The target is a cupin type-2 domain-containing protein from Bacteroidota, possibly a single domain of it.

Target sequence: MKNTAKELQSIPIESTDINTIREVYNFTRTIEGKELSSFNLIRFIVNPDSLSDLDRHEAKEYWYFAKGNGLLYINGNEVQAKEGEVYFFDSLVTHQVKNLSHETNLEILSIWW

Starting minibinder sequence: SEEDRKAYADREQFHRLLKEMMKLVAEFLNDDPDEDKFKDALEKLADFAEDVGQKDLADEVESLADAADNPRDIIAVLIDGLPKLYSIFADD

All structures and binding effects here are model predictions, so experiments might show something different.

The first mutation, L64K, replaces a leucine in the binder's helix 3 that rests against the target's Ile31 and Lys34. Should it go into an affinity-maturation round?

Result: No; it is predicted to undermine binding, so the starting design remains the running best. The lysine leaves both partners and touches the target's Leu36 instead. A positive charge probably suits the nonpolar Ile31 and positive Lys34 less well than leucine does.

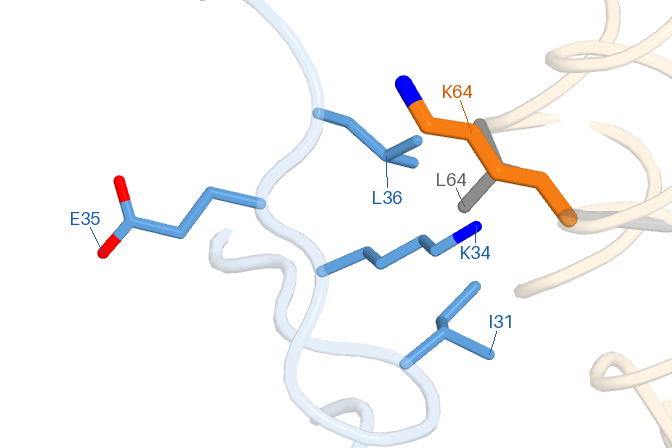
L64K beside the target's Ile31, Lys34 and Leu36, with the old side chain gray, the new one orange and target residues blue. Here and below, any dashes link polar atoms that lie close in one sampled model; a bond that most other predictions lack is treated as absent in the text.

Lys23, in the binder's helix 1, only grazes the target's Tyr64. If the running best acquires K23I, which way would binding move?

Result: Downward, the prediction says, and Lys23 stays. The isoleucine settles against Tyr64, but the binder's Ile79 loses touch with the target's Leu41. That loss also occurs in variants that do no worse, so the contacts leave the decline unexplained.

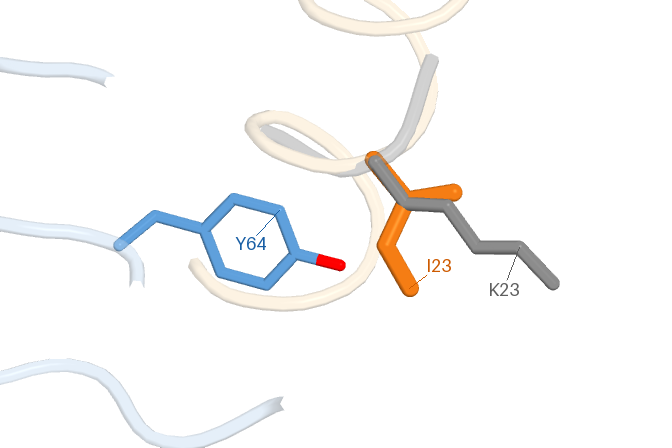
K23I near the target's Tyr64.

The binder's Arg72, in helix 4, lies against the target's Leu8 and Phe27. Could R72T give a tighter hold?

Result: No, the predicted hold stays similar, and the mutation is set aside. Threonine keeps both partners and adds the target's Arg29, while the binder's Ile79 and Tyr86 slip from the target's Leu41 and Lys60, respectively. Arginine's length and charge appear unnecessary here.

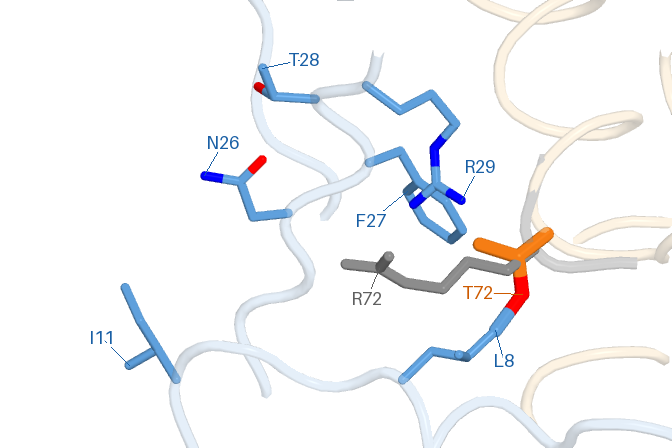
R72T with the target's Leu8, Phe27 and Arg29.

In helix 2, the binder's Glu35 just brushes the target's Met1. Is the E35R variant expected to keep, gain or lose binding?

Result: It is expected to keep it, and the running best is unchanged. The arginine finds no lasting partner on the target, which probably explains why even a charge reversal matters so little.

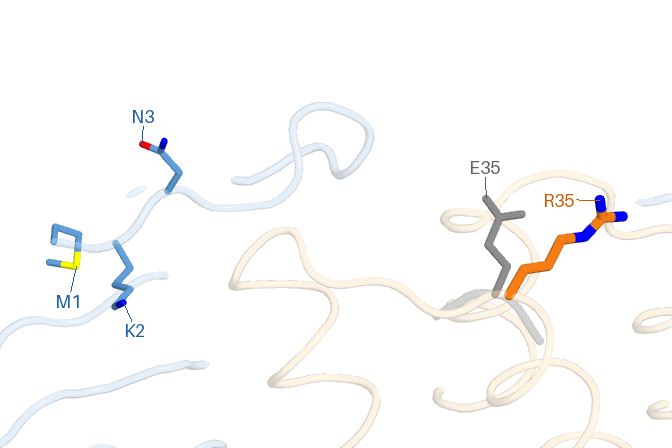
E35R near the target's Met1, Lys2 and Asn3.

Pro71, in the binder's helix 4, makes glancing contact with the target's Met1 and Asn3. Should P71T be considered a downgrade from the running best?

Result: No, it is computed to be a lateral move, and Pro71 stays. Threonine has no stable contact with the target, suggesting that the proline's light touch contributes little.

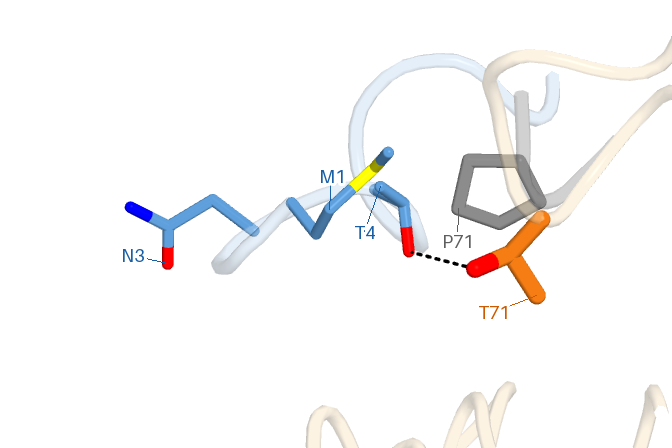
P71T near the target's Met1, Asn3 and Thr4.

Next door, in a binder loop, Asn70 skims the target's Asn3. Does N70D belong in an affinity-maturation round?

Result: It is optional, since predicted binding seems unaffected, and it is left out. The aspartate forms a salt bridge with the target's Arg29. However, the binder's Arg72 now sits close to that same positive charge, and its Ala76 loses the target's Phe27. These changes may cancel, and exposed salt bridges often yield little because water competes for both charges.

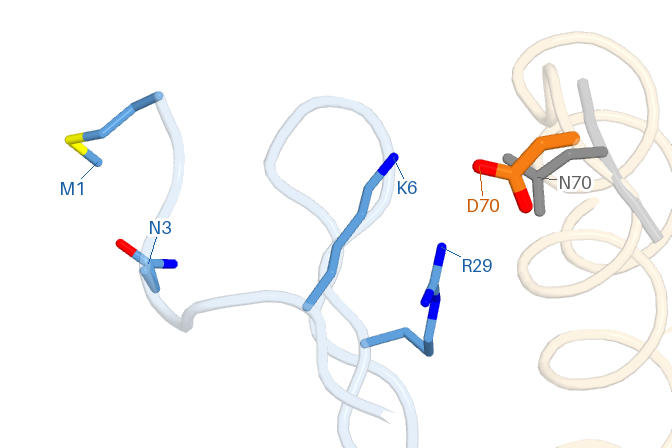
N70D with the target's Asn3 and Arg29.

The binder's Leu29, in helix 1, nestles against the target's Tyr25 and Leu109. Where would binding go if the running best took on L29Y?

Result: Down, according to the prediction, so leucine is retained. The tyrosine hydrogen-bonds to the target's Glu23 and touches its Tyr25 and Arg43, but the binder shifts position. The hydrogen bond from the binder's Asn30 to Arg43 disappears, as do contacts with the target's Val86 and Lys60. The ring may be too bulky to fit without disturbing its surroundings.

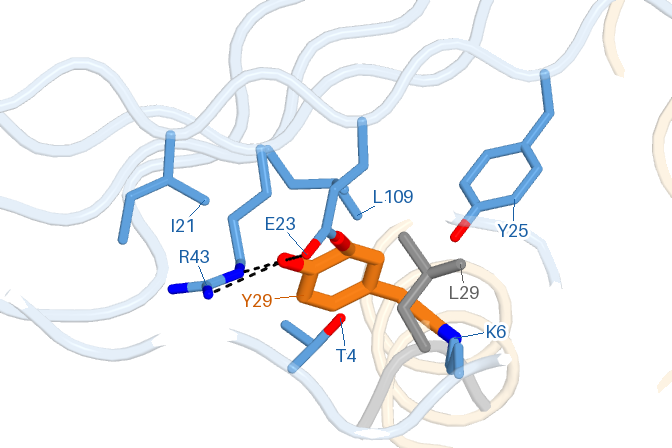
L29Y among the target's Glu23, Tyr25, Arg43 and Leu109.

Tyr86, in the binder's helix 4, leans on the target's Lys60, Tyr62, Phe88 and Trp113. Could Y86H tighten the binder's grip?

Result: Yes, a tighter grip is predicted, and this variant becomes the running best. Histidine gives up Lys60 but stays against the aromatic residues and adds a hydrogen bond to Tyr62. Its smaller ring probably preserves the useful packing while placing a nitrogen where the target can pair with it.

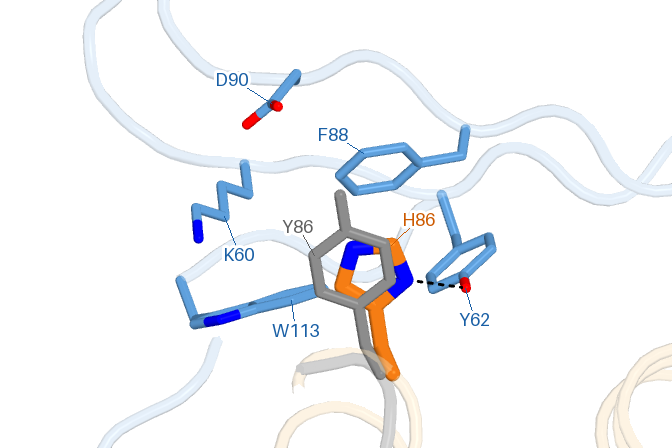
Y86H with the target's Lys60, Tyr62, Phe88 and Trp113.

The binder's Pro33 sits in a loop with no persistent target contact. Is P33H expected to gain binding, lose it or keep it?

Result: It is predicted to keep it, and the mutation is not carried forward. Histidine does not engage the target either. Although the binder's Leu64 picks up contact with the target's Ile31, position 33 itself appears to lie outside the working interface.

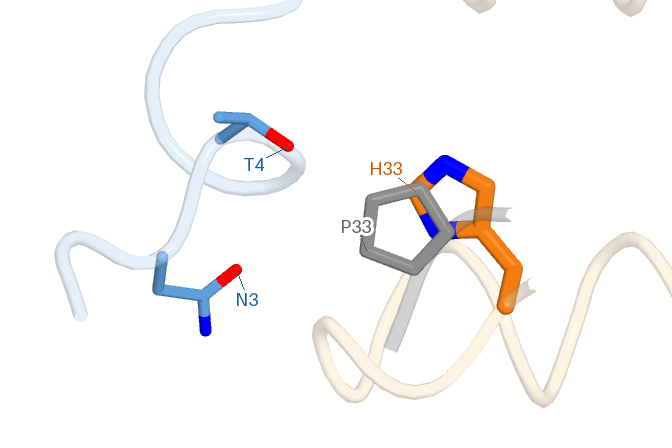
P33H near the target's Asn3 and Thr4.

Met22, in the binder's helix 1, fits against the target's Tyr64, Leu109 and Ile111. Would M22F count as a downgrade?

Result: No, it is a predicted upgrade and joins Y86H in the running best. Phenylalanine keeps the methionine's partners and also reaches the target's Tyr62 and Val86. A broad, rigid, nonpolar ring likely fills this hydrophobic pocket more completely than a slender, flexible chain.

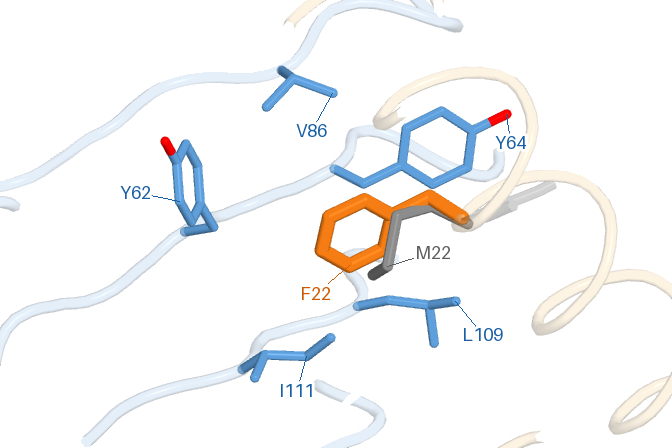
M22F among the target's Tyr62, Tyr64, Val86, Leu109 and Ile111.

Asp31, in a binder loop, only lightly meets the target's Thr4 and Ala5. Should D31Y go forward for affinity maturation?

Result: No; modelled binding suffers, and the aspartate stays. The tyrosine makes no reliable target contact, although the binder's Ile79 gains contact with the target's Phe27. These contacts do not account for the drop.

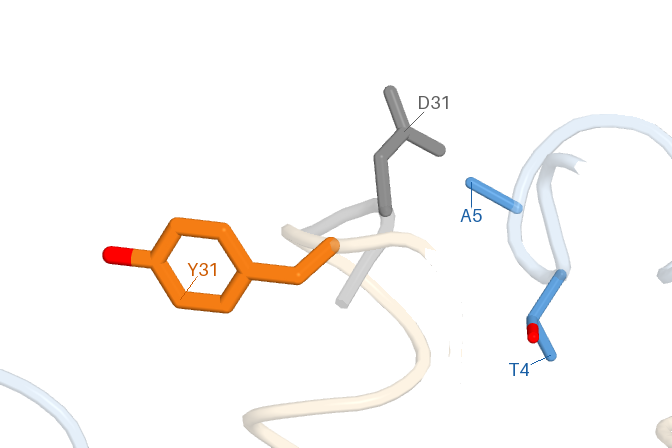
D31Y near the target's Thr4 and Ala5.

The binder's Phe22 now spans the target's Tyr62, Tyr64, Val86, Leu109 and Ile111. Suppose the running best acquires F22V: which way would binding move?

Result: Steeply downward in the prediction, so Phe22 remains. Valine reaches only Tyr64 and Val86, and the binder's Leu82 also loses Tyr62 and Ile111. The binder's Lys23 and Ala26 come up against Tyr64, evidently without making up the difference. The short side chain probably leaves much of the pocket empty.

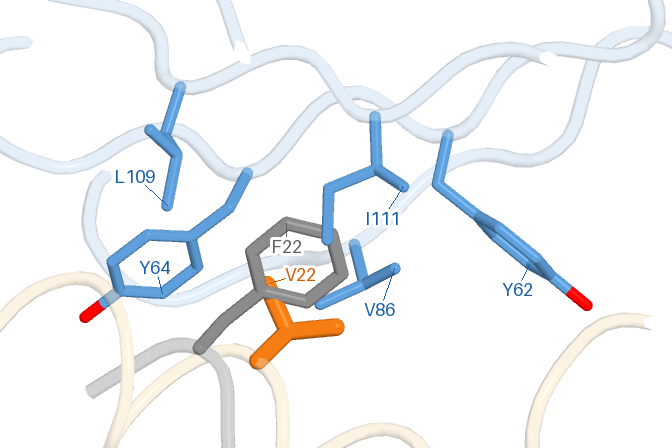
F22V with the target's Tyr62, Tyr64, Val86, Leu109 and Ile111.

In the running best, the binder's Leu29 rests on the target's Tyr25. Could L29F secure a tighter hold?

Result: No, the computed hold is looser, and leucine stays again. Phenylalanine touches the target's Tyr25, Leu41 and Leu109, yet the hydrogen bond between the binder's Asn30 and the target's Arg43 is lost, just as with tyrosine. Since both rings fare worse, bulk is a likelier cause than tyrosine's hydroxyl.

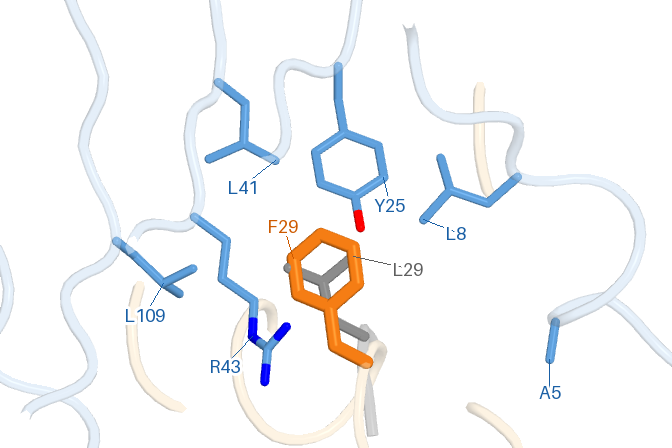
L29F among the target's Tyr25, Leu41, Arg43 and Leu109.

Ala67, in the binder's helix 3, touches the target's Glu32. Would the A67Y variant be expected to keep, gain or lose binding?

Result: It is expected to keep it, and the alanine is retained. Tyrosine still meets only Glu32, while the binder's Glu60 and Ile79 gain contact with the target's Lys34 and Phe27, respectively. This spot seems to have room for a ring but no pocket to reward one.

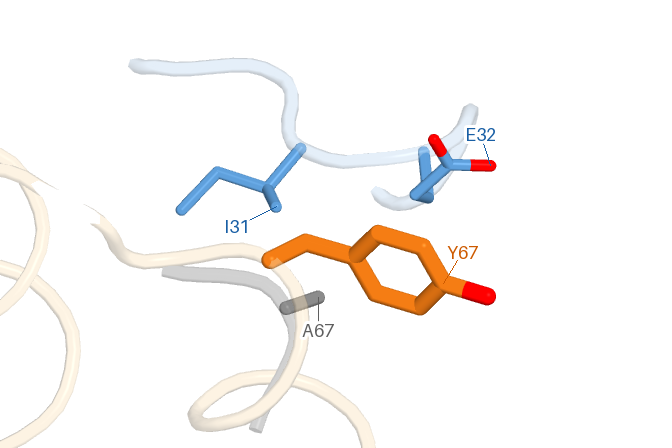
A67Y beside the target's Ile31 and Glu32.

F22Y adds a hydroxyl to the binder's ring that lies among the target's Tyr62, Tyr64, Val86, Leu109 and Ile111. Should it be considered a downgrade?

Result: Yes, a large predicted downgrade, and Phe22 is kept. Tyrosine preserves the packing except with Val86, and even hydrogen-bonds to the backbone of Tyr62 and Ile111. Those bonds probably fail to repay the cost of stripping water from a hydroxyl and squeezing it into the pocket. Taken with methionine and valine, this suggests the site favors a side chain that is both large and nonpolar.

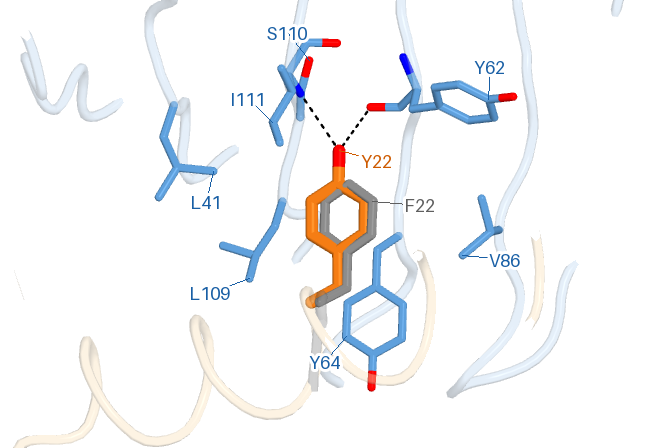
F22Y with the target's Tyr62, Tyr64, Val86, Leu109 and Ile111.

The binder's Leu18, in helix 1, lies across the target's Tyr62 and Val86. Is L18A one to include in affinity maturation?

Result: It is optional, with binding predicted to be about the same, and Leu18 stays. Alanine loses both contacts. Elsewhere, the binder's Ile79 and Asp80 gain packing with the target's Phe27 and Ser37, respectively, while the target's Arg29 loses both a salt bridge to the binder's Asp73 and its unfavorable closeness to the binder's Arg72. Leu18 may be dispensable because Phe22 also covers its partners.

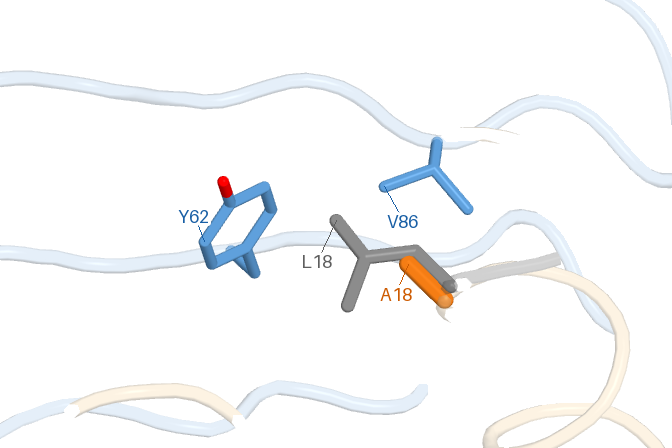
L18A near the target's Tyr62 and Val86.

Pro83, within the binder's helix 4, sits against the target's Trp113. With P83L added to the running best, in which direction would binding go?

Result: Upward, the prediction says, and the mutation is carried forward. Leucine keeps Trp113 and extends to the target's Phe39 and Ile111, which the binder's Met21 now touches too. The binder's Leu82 leaves the target's Tyr62, and its Arg72 and Asp73 part from the target's Arg29. Leucine likely covers this hydrophobic patch better, and replacing a proline may also steady the helix.

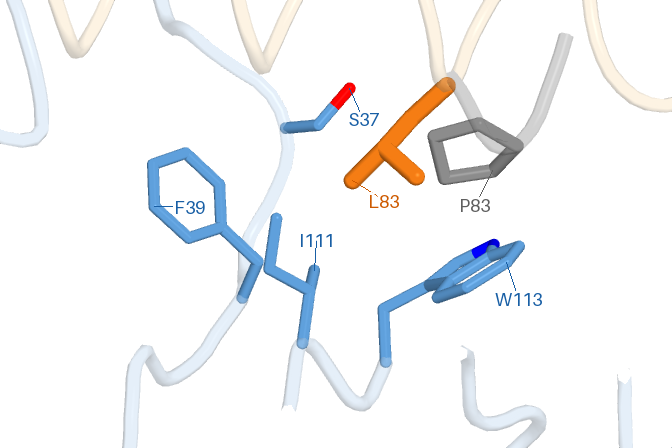
P83L with the target's Phe39, Ile111 and Trp113.

The best design overall carries M22F+P83L+Y86H. It is predicted to bind far better than the starting design, and its interface is modelled with confidence.

Final sequence: SEEDRKAYADREQFHRLLKEMFKLVAEFLNDDPDEDKFKDALEKLADFAEDVGQKDLADEVESLADAADNPRDIIAVLIDGLLKLHSIFADD

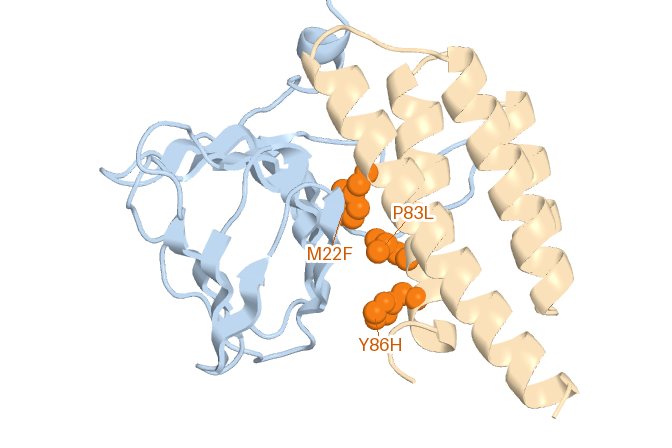
The whole final complex, with the target pale blue, the binder pale orange and the side chains that differ from the start as orange spheres.

The predictions favor a binder whose helices 1 and 4 closely fit the hydrophobic face of the target's strands. Binder position 22 does best with phenylalanine, large and nonpolar, in the pocket lined by the target's Tyr62, Tyr64, Val86, Leu109 and Ile111. Position 83 favors leucine against the target's Phe39, Ile111 and Trp113. Position 86 favors histidine, a compact ring that lies against the target's Phe88 and Trp113 and hydrogen-bonds to its Tyr62.

Around this core, the predictions favor keeping the binder's Leu29 beside the target's Tyr25, and its Leu64 against the target's Ile31 and Lys34. The binder's Val25 and Ile79 add hydrophobic contact and its Asp80 hydrogen-bonds to the target's Ser37, though these positions are untested.

The changes to avoid, on the same computed evidence, are a small or hydroxyl-bearing side chain at binder position 22, an aromatic ring at 29 and lysine at 64, along with the less easily explained K23I and D31Y. The mutations tried at binder positions 18, 33, 35, 67 and 70 to 72 make little predicted difference. A new contact alone is a poor guide with this target: the predicted gains come where a side chain's size and polarity both match its site.